# Substitutions in a minibinder against a Comamonadaceae STAS/SEC14 domain-containing protein

Our target was a STAS/SEC14 domain-containing protein from Comamonadaceae.

Target sequence: MPSLKVKLSDIASSRFAAHGDFAIWTDGDLLCYDVTGPFNLEWVQALGLARKQIVSAWRPSNRVAAIVHWHTSALMSPEALQAYEDGFAQFKQTSVGPAALAWVADASVEGMPLLHRHFEALFHKNATNFRFFDDPVAARDWAEQEVARVRQSAR

Starting binder: MSEHLTPEERADRILYRFLRLYMEAVAAGDEERRARLVRRFERAAAAFGPLGDLDTPEGRAAYRQWLLGGPLEREVEREEA

In silico complex, binder last:
């Protein structure tokens, strides 16, 4: 499978008063994100378009795991927060909706303790095995283990 | 006088009020106010200590208590005044 990468700058500029940034790429059965906040509604809308491109083009061999690496701030406008929640629920229902989700943030990322707790119930409700890390290496190791576990069960 | 909102919906409104204040500071380029809002929010969160597992009723009740009528709501009210 060729890897795919979509950056915010790749999305049409007519939609952009976006605050924040992202890069999303595939790596085997992993869907990896670097996201830089704070975020507004337009950023979440652009994220949705990027995810649609990935859904249309990515053919993983099994269930997938996602890794989201947060930078600077996790905080969003109220409108962005609602749209982010709705967008995740919709994305989860696609052919590449992640079965396991790692969030990575070091202590300098603004608002992560609050956002982590707010979203934890959402991820459980959407049948997503969620885990928080402050170390991207540990997150990657865990995500790879989750993909391997699902492949073994599918046998 | 009272709204017919669940405790969860009322708690979410406190979070939304904070997020609006934070995004106003971002839009104004007011880095000092942004950092102060974050510090107060994170200090208020730490005052409850670790919350329980949100997959349990006890954890959900603790989260609601942390938001409603607690230090976080008081910080939001202070900033709005």
């Amino acid at each position: 499978m060729p890897s795919l990468k979509v950056k915010l700058s790749d999305i049409a500029s007519s939609r952009f008063a976006a605050h924040g940034d992202f890069a999303i790429w595939t790596d085997g059965d992993l869907l990896c994100y670097d996201v830089t906040g704070p975020f507004n509604l337009e950023w979440v809308q652009a994220l949705g378009l990027a995810r649609k491109q990935i859904v249309s083009a990515w053919r993983p061999s099994n269930r997938v795991a996602a890794i989201v690496h947060w930078h600077t701030s996790a905080l969003m406008s109220p409108e962005a927060l609602q749209a982010y929640e709705d967008g995740f629920a919709q994305f989860k229902q696609t052919s590449v909706g992640p079965a396991a989700l790692a969030w990575v943030a070091d202590a300098s990322v603004e608002g992560m303790p609050l956002l982590h707790r707010h979203f934890e119930a959402l991820f459980h409700k959407n049948a997503t095995n969620f885990r928080f890390f402050d170390d991207p290496v540990a997150a990657r190791d865990w995500a790879e283990q989750e993909v391997a576990r699902v492949r073994q069960s599918a046998r | 006088m009272s709204e017919h909102l669940t405790p969860e919906e009322r708690a979410d409104r406190i979070l939304y009020r904070f997020l609006r204040l934070y995004m106003e500071a971002v839009a104004a380029g007011d880095e000092e106010r942004r950092a102060r809002l974050v510090r107060r929010f994170e200090r208020a969160a730490a005052a409850f200590g670790p919350l329980g597992d949100l997959d349990t009723p006890e954890g959900r009740a603790a989260y609601r208590q942390w938001l409603l009528g607690g230090p976080l709501e008081r910080e939001v009210e202070r900033e709005e005044a």

Every structure and binding change you will meet here was computed by a predictive model, and none was measured.

## Round 1: M23H

We began in the binder's first helix, where Met23 lay against the target's Met76 and Ser77. The model said M23H greatly weakened the interface, so the starting design remained the parent sequence.

Histidine reached only Ser77, and nearby, the binder's Tyr22 lost its hydrogen bond to the target's Ser73. A rigid, polar ring probably could not follow this surface as flexible methionine had.

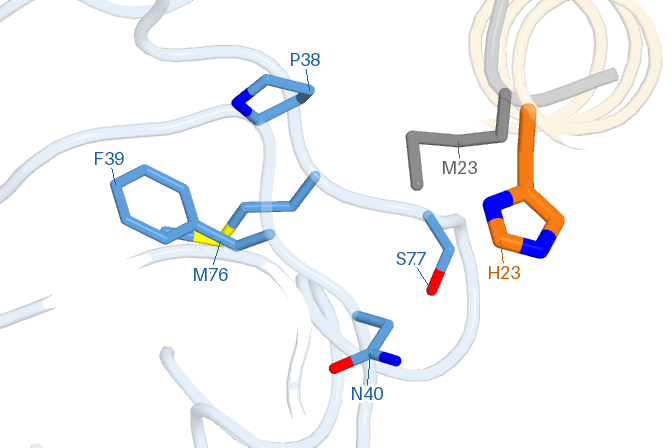
M23H near the target's Met76 and Ser77, with the old side chain gray, the new one orange and target residues blue. Each close-up shows one of several predicted models, with close polar atoms joined by dashes; the discussion ignores those that don't recur across predictions.

## Round 2: L54G and Y63F

The binder's loop residue Leu54 rested on the target's Arg117, while Tyr63, in the third helix, hydrogen-bonded to the target's His118. The variant was predicted to bind more strongly, and it became the parent sequence.

Gly54 made a backbone hydrogen bond to the target's Glu120, and Phe63 settled against Leu114, Arg117 and His118. Perhaps glycine freed the loop, or losing the hydroxyl let the ring sit closer; we could not divide the credit.

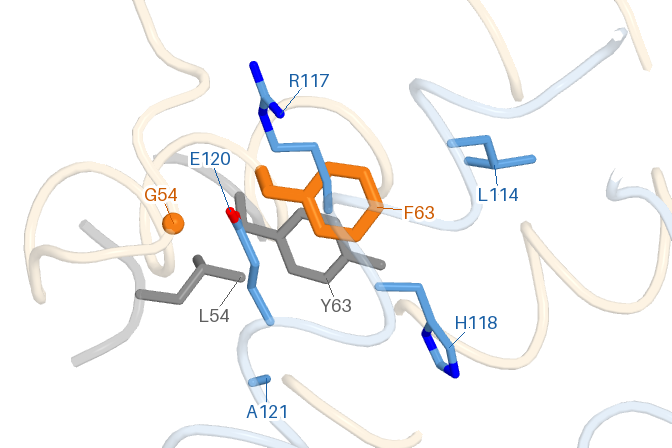
Y63F and L54G beside the target's Leu114, Arg117, His118 and Glu120.

## Round 3: L15F, Y16R, F48A and G52P

On the binder, Leu15 touched the target's Leu114 and His118, and Tyr16 its Pro78 and Leu81. Gly52 hydrogen-bonded through its backbone to the target's Arg117, while Phe48 had no lasting partner. Predicted affinity came out lower, and the parent sequence stayed.

Yet Phe15 added the target's Leu81, and Arg16 formed a salt bridge with its Glu85. The binder's Phe18 did slip off the target's Leu75, but the contacts gave no clear explanation.

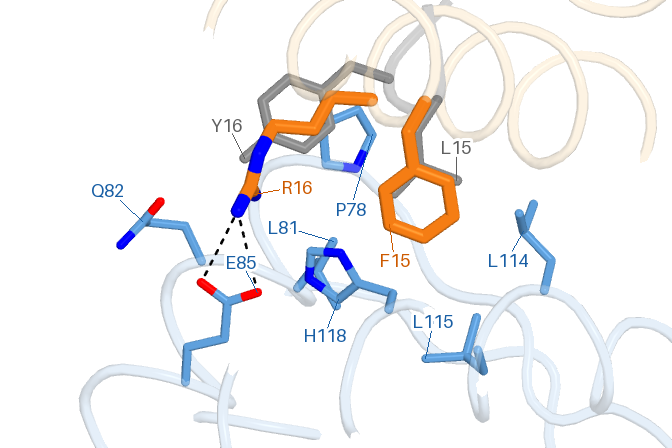
L15F and Y16R near the target's Pro78, Leu81, Glu85, Leu114 and His118.

## Round 4: Y22W and F41Y

The binder's Tyr22 lay on the target's Pro38 and Leu75 and hydrogen-bonded to Ser73 and Glu110. Phe41, in its second helix, met the target's Gly111 and Leu114. Placed in the parent sequence, these substitutions shifted modelled binding sharply downward and were dropped.

The model could not place this binder reliably. Tryptophan is bulkier than tyrosine and lacks its hydroxyl, a plausible cost, though Tyr41 may have contributed too.

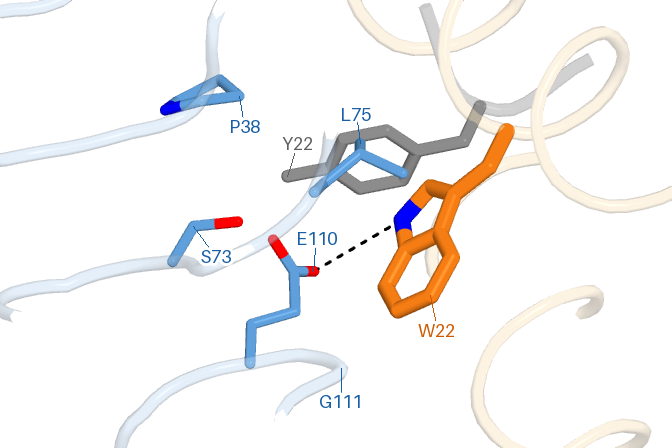
Y22W among the target's Pro38, Ser73, Leu75 and Glu110.

## Round 5: L19F, M23S, V26W and F41Q

The binder's Leu19 touched the target's Leu75 and Pro78, and Met23 now spanned Pro38, Phe39, Asn40, Met76 and Ser77. Val26 met the target's His19 and Pro38, and Phe41 its Gly111 and Leu114. The model said this set weakened the interface, so we left it behind.

Both new rings gained neighbors, but Ser23 kept only Ser77, Gln41 only Leu114, and the binder's Tyr22 lost its hydrogen bonds. The added bulk apparently did not repay those losses.

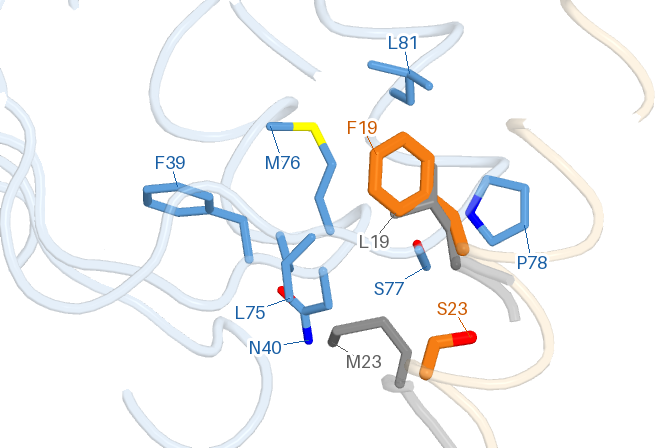
L19F and M23S near the target's Leu75, Met76, Ser77, Pro78 and Leu81.

## Round 6: A27E

Ala27, in the binder's first helix, had no consistent contact with the target. The A27E variant was expected to bind on par with the parent sequence, which we kept.

Glutamate only grazed the target's His19 and Asn40. At this rim of the interface, its charge probably faced mostly water.

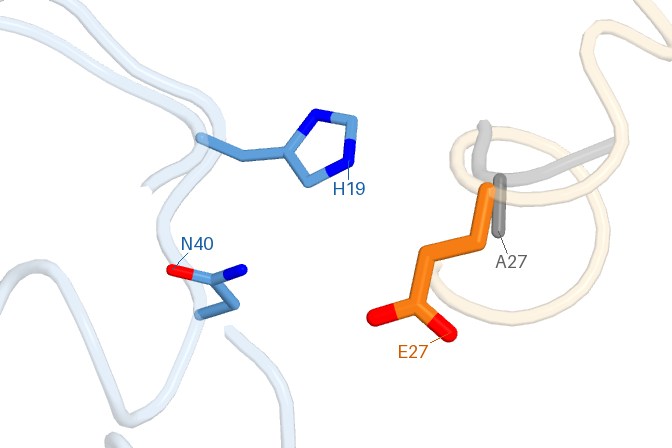
A27E beside the target's His19 and Asn40.

## Round 7: W66F

Trp66, in the binder's third helix, leaned on the target's Leu114. Computed affinity following W66F was higher, and this variant became the parent sequence.

Phe66 merely brushed Leu114, while the binder's Asp55 gained contact with the target's Glu120. Neither readily explained the improvement. The smaller ring may have let its neighbors settle better.

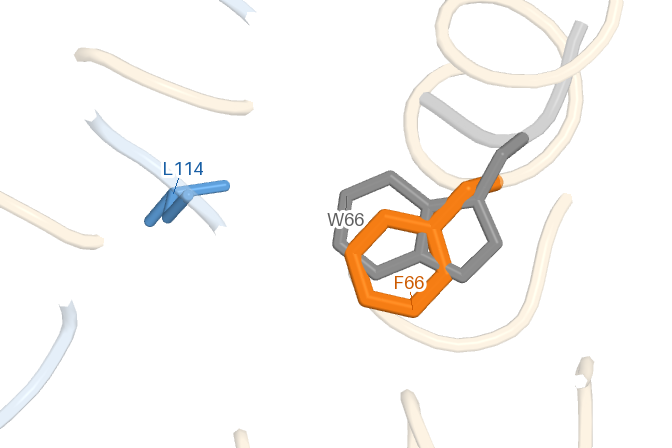
W66F next to the target's Leu114.

## Round 8: F41H

The binder's Phe41 now covered the target's Pro113 and Leu114. On its own, F41H shifted predicted binding unfavorably and was not kept.

Histidine held Leu114 but not Pro113, which the binder's Leu51 also left, moving to the target's Arg117. This greasy patch seemed to prefer a nonpolar ring.

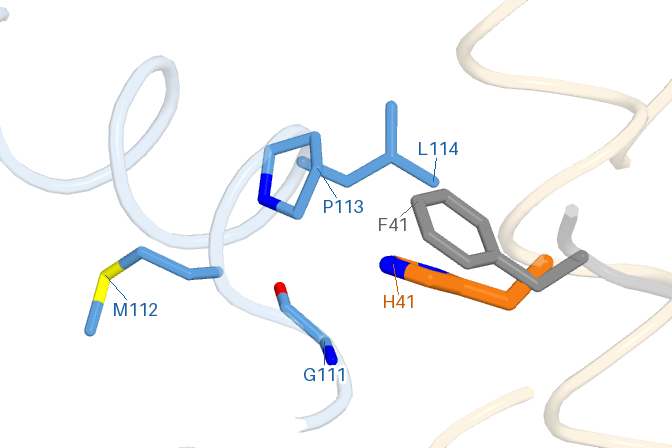
F41H beside the target's Pro113 and Leu114.

## Round 9: Y16F, F18L, Y22T and D55E

The binder's Tyr16 touched the target's Pro78 and Leu81 and hydrogen-bonded to Gln82. Phe18 bridged the target's Leu75 and Leu114, Tyr22 held its earlier partners, and Asp55 sat against the target's like-charged Glu120. The model said these substitutions severely weakened the interface, and we discarded them.

Phe16 kept only Leu81, Leu18 only Leu114, and Thr22 scarcely reached Leu75, while Glu55 left the charge mismatch in place. Thinner packing around Leu75 and the missing hydrogen bonds were likely costs.

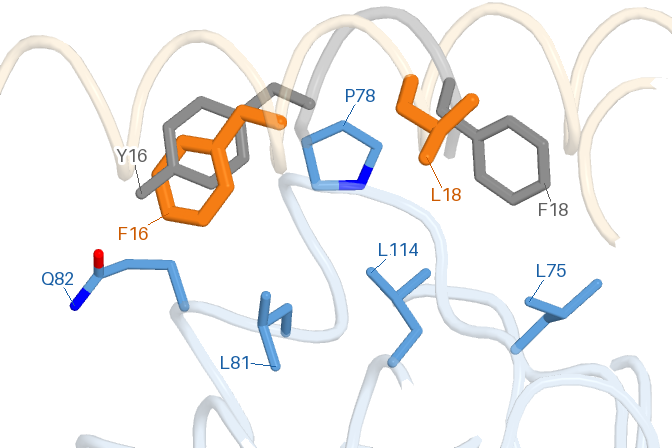
Y16F and F18L near the target's Leu75, Pro78, Leu81, Gln82 and Leu114.

## Round 10: R13A, Y16V, G54L and F63L

Here the binder's Arg13 had no regular partner, and Tyr16 met the target's Pro78, Leu81 and Gln82. Gly54 hydrogen-bonded to the target's Glu120, and Phe63 lay across Leu114, Arg117 and His118. Much weaker binding was expected of this variant, so the parent sequence stood.

Val16 retained only Pro78, neither new leucine held the target, and the binder's Gly52 lost its bond to Arg117. The loop and third helix appeared to have loosened together.

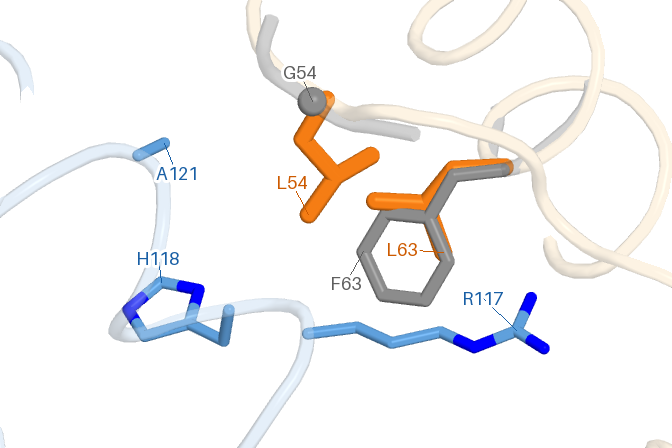
G54L and F63L near the target's Arg117, His118 and Ala121, with the old binder laid onto the new pose.

## Round 11: L51F

Leu51, in the binder's loop, rested on the target's Pro113. Modelled affinity following L51F turned out lower, and the parent sequence was unchanged.

The ring lay on the target's Arg117 instead, and the binder's Phe41 also lost Pro113. As in round 8, uncovering that proline may have been the cost in this background.

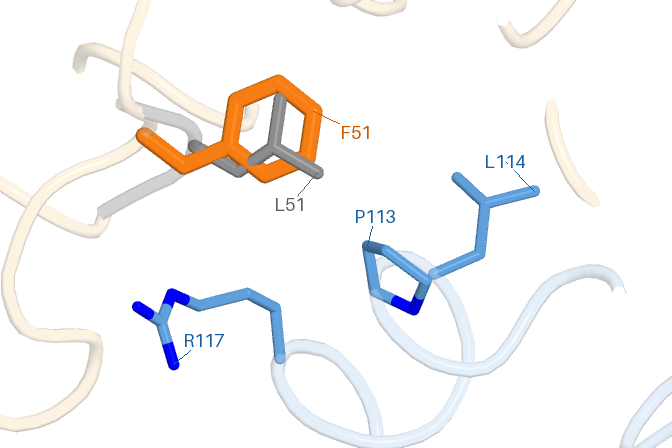
L51F near the target's Pro113, Leu114 and Arg117.

## Round 12: F18D, F41H, D53Y and R60K

The binder's Phe18 and Phe41 together covered the target's Leu75, Pro113 and Leu114. Its Asp53 sat near the target's similarly charged Glu120, and Arg60 touched the target's Ala121. These substitutions shifted predicted binding steeply downward and were set aside.

No trustworthy arrangement of the complex emerged. F41H had already hurt alone, and putting aspartate between leucines would probably add the penalty of burying a charge.

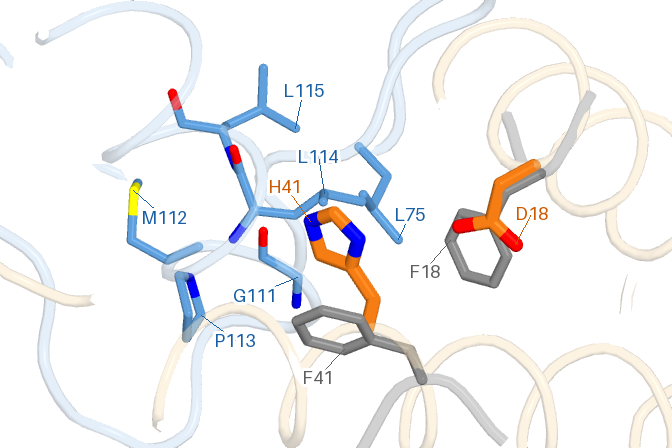
F41H and F18D near the target's Leu75, Pro113 and Leu114, with the variant laid onto the earlier design's pose.

## Round 13: Y16V and F41Y

We returned to the binder's Tyr16, beside the target's Pro78, Leu81 and Gln82, and to Phe41, on its Pro113 and Leu114. The model said this pair weakened the interface, so neither went forward.

Val16 again reached only Pro78. Tyr41 gained a hydrogen bond to the backbone of Leu114 but gave up Pro113. The new bond apparently could not offset what the pair lost.

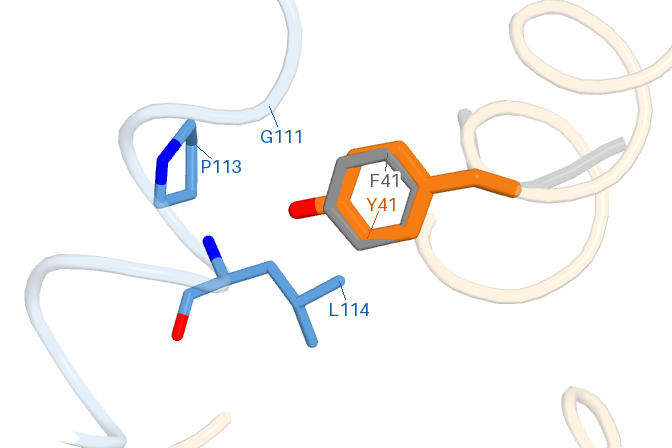
F41Y beside the target's Gly111, Pro113 and Leu114.

## Round 14: R20Y, M23V, A27Q and G54L

The binder's Arg20 lay on the target's Pro78, and Met23 on Pro38, Asn40, Met76 and Ser77. Ala27 stood clear, while Gly54 hydrogen-bonded to the target's Glu120. The variant was predicted to bind far more weakly, and we kept the parent sequence.

Its placement was too uncertain to read contacts. Short, branched valine might lack methionine's reach, and leucine might restrict the loop, but neither was tested alone.

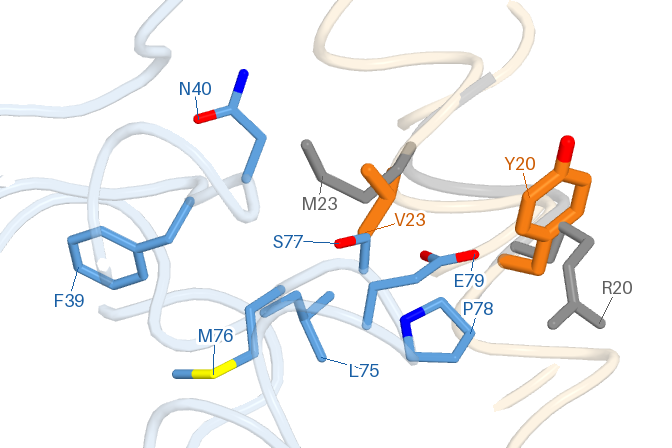
M23V and R20Y near the target's Met76, Ser77 and Pro78, with the variant laid onto the earlier design's pose.

## Round 15: D55N and F63Q

The binder's Asp55 pressed against the target's negative Glu120, and Phe63 against Leu114, Arg117 and His118. Computed affinity after these substitutions was much lower, and both were dropped.

Asn55 hydrogen-bonded to the backbone of the target's Phe132, Gln63 met Pro113 and Arg117, and the binder's Gly52 lost its bond to Arg117. This side of the binder seemed to have shifted, perhaps for want of the anchoring ring.

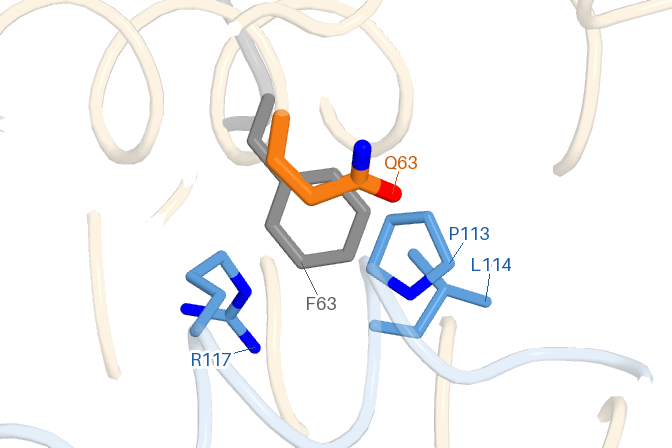
F63Q near the target's Pro113, Leu114 and Arg117, with the old binder laid onto the new pose.

## Round 16: L15M, F18Y, G54A and L67P

The binder's Leu15, Phe18 and, faintly, Leu67 all met the target's Leu114, with Leu15 also on His118 and Phe18 on Leu75. Gly54 hydrogen-bonded to the target's Glu120. In the parent sequence, this set caused a large predicted loss of binding and was rejected.

Tyr18 left Leu114 and the loop lost its backbone bonds, although new salt bridges formed elsewhere. Alanine may have constrained the loop, and proline may have disturbed the third helix.

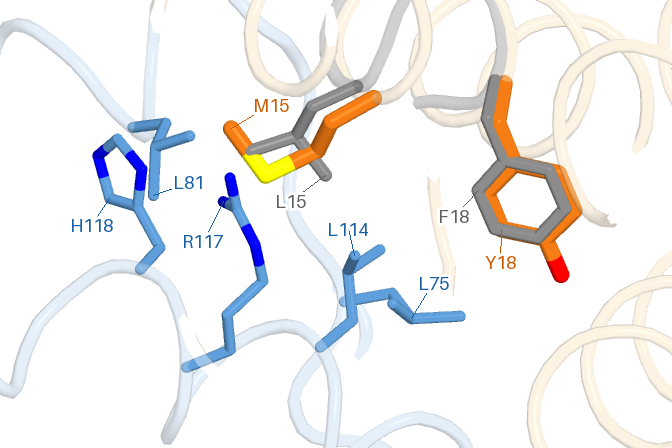
L15M and F18Y near the target's Leu75, Leu81, Leu114 and His118.

## Round 17: L19Q, L51F, A62R and R64H

The binder's Leu19 touched the target's Leu75 and Pro78, and Leu51 its Pro113. Ala62 and Arg64 had no lasting target contacts. The model said these substitutions strengthened the interface, and they entered the parent sequence.

Gln19 lay against Leu75 and hydrogen-bonded to the backbone of the target's Met76. Phe51 now covered both Pro113 and Arg117, and the binder's Asp53 formed a salt bridge with Arg117. Because L51F alone had hurt, its companions presumably either changed its fit or outweighed its cost.

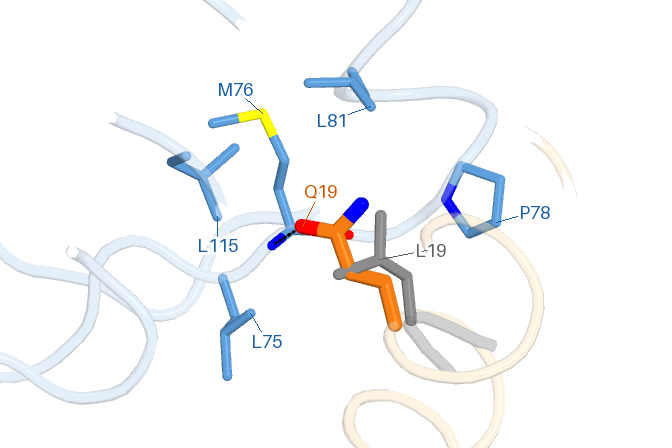
L19Q near the target's Leu75, Met76 and Pro78.

## The resulting design

The best design carried L19Q, L51F, L54G, A62R, Y63F, R64H and W66F. It had a confidently modelled interface and far better predicted binding than the start.

Final binder: MSEHLTPEERADRILYRFQRLYMEAVAAGDEERRARLVRRFERAAAAFGPFGDGDTPEGRARFHQFLLGGPLEREVEREEA

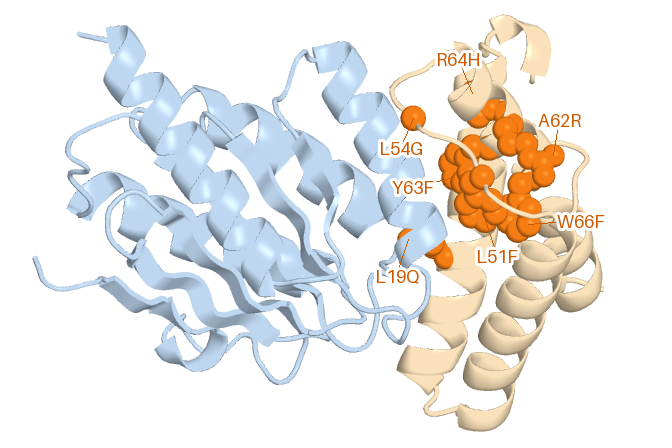
The final complex, with the target pale blue, the binder pale orange and side chains that differ from the start as orange spheres.

## What this target wanted

The predictions favored nonpolar cover over the target's Leu75, Pro113 and Leu114, supplied by the binder's Leu15 and phenylalanines at 18, 41 and 63. At binder position 66, phenylalanine was preferred to tryptophan. Along the first helix, they favored Tyr16 by the target's Pro78 and Leu81, Tyr22 bonding to its Ser73 and Glu110, and flexible Met23 over its Met76 and Ser77.

In the binder's loop, they favored Gly54, with backbone bonds to the target's Arg117 and Glu120. Gln19 and Phe51 were supported only within their group, and position 27 tolerated glutamate.

The predictions argued against polar replacements at binder positions 18 and 41, shorter or stiffer residues at 23, and removing the rings at 16, 22 and 63. Most of those warnings came from combined substitutions, with the single changes at 23 and 41 giving the cleanest evidence.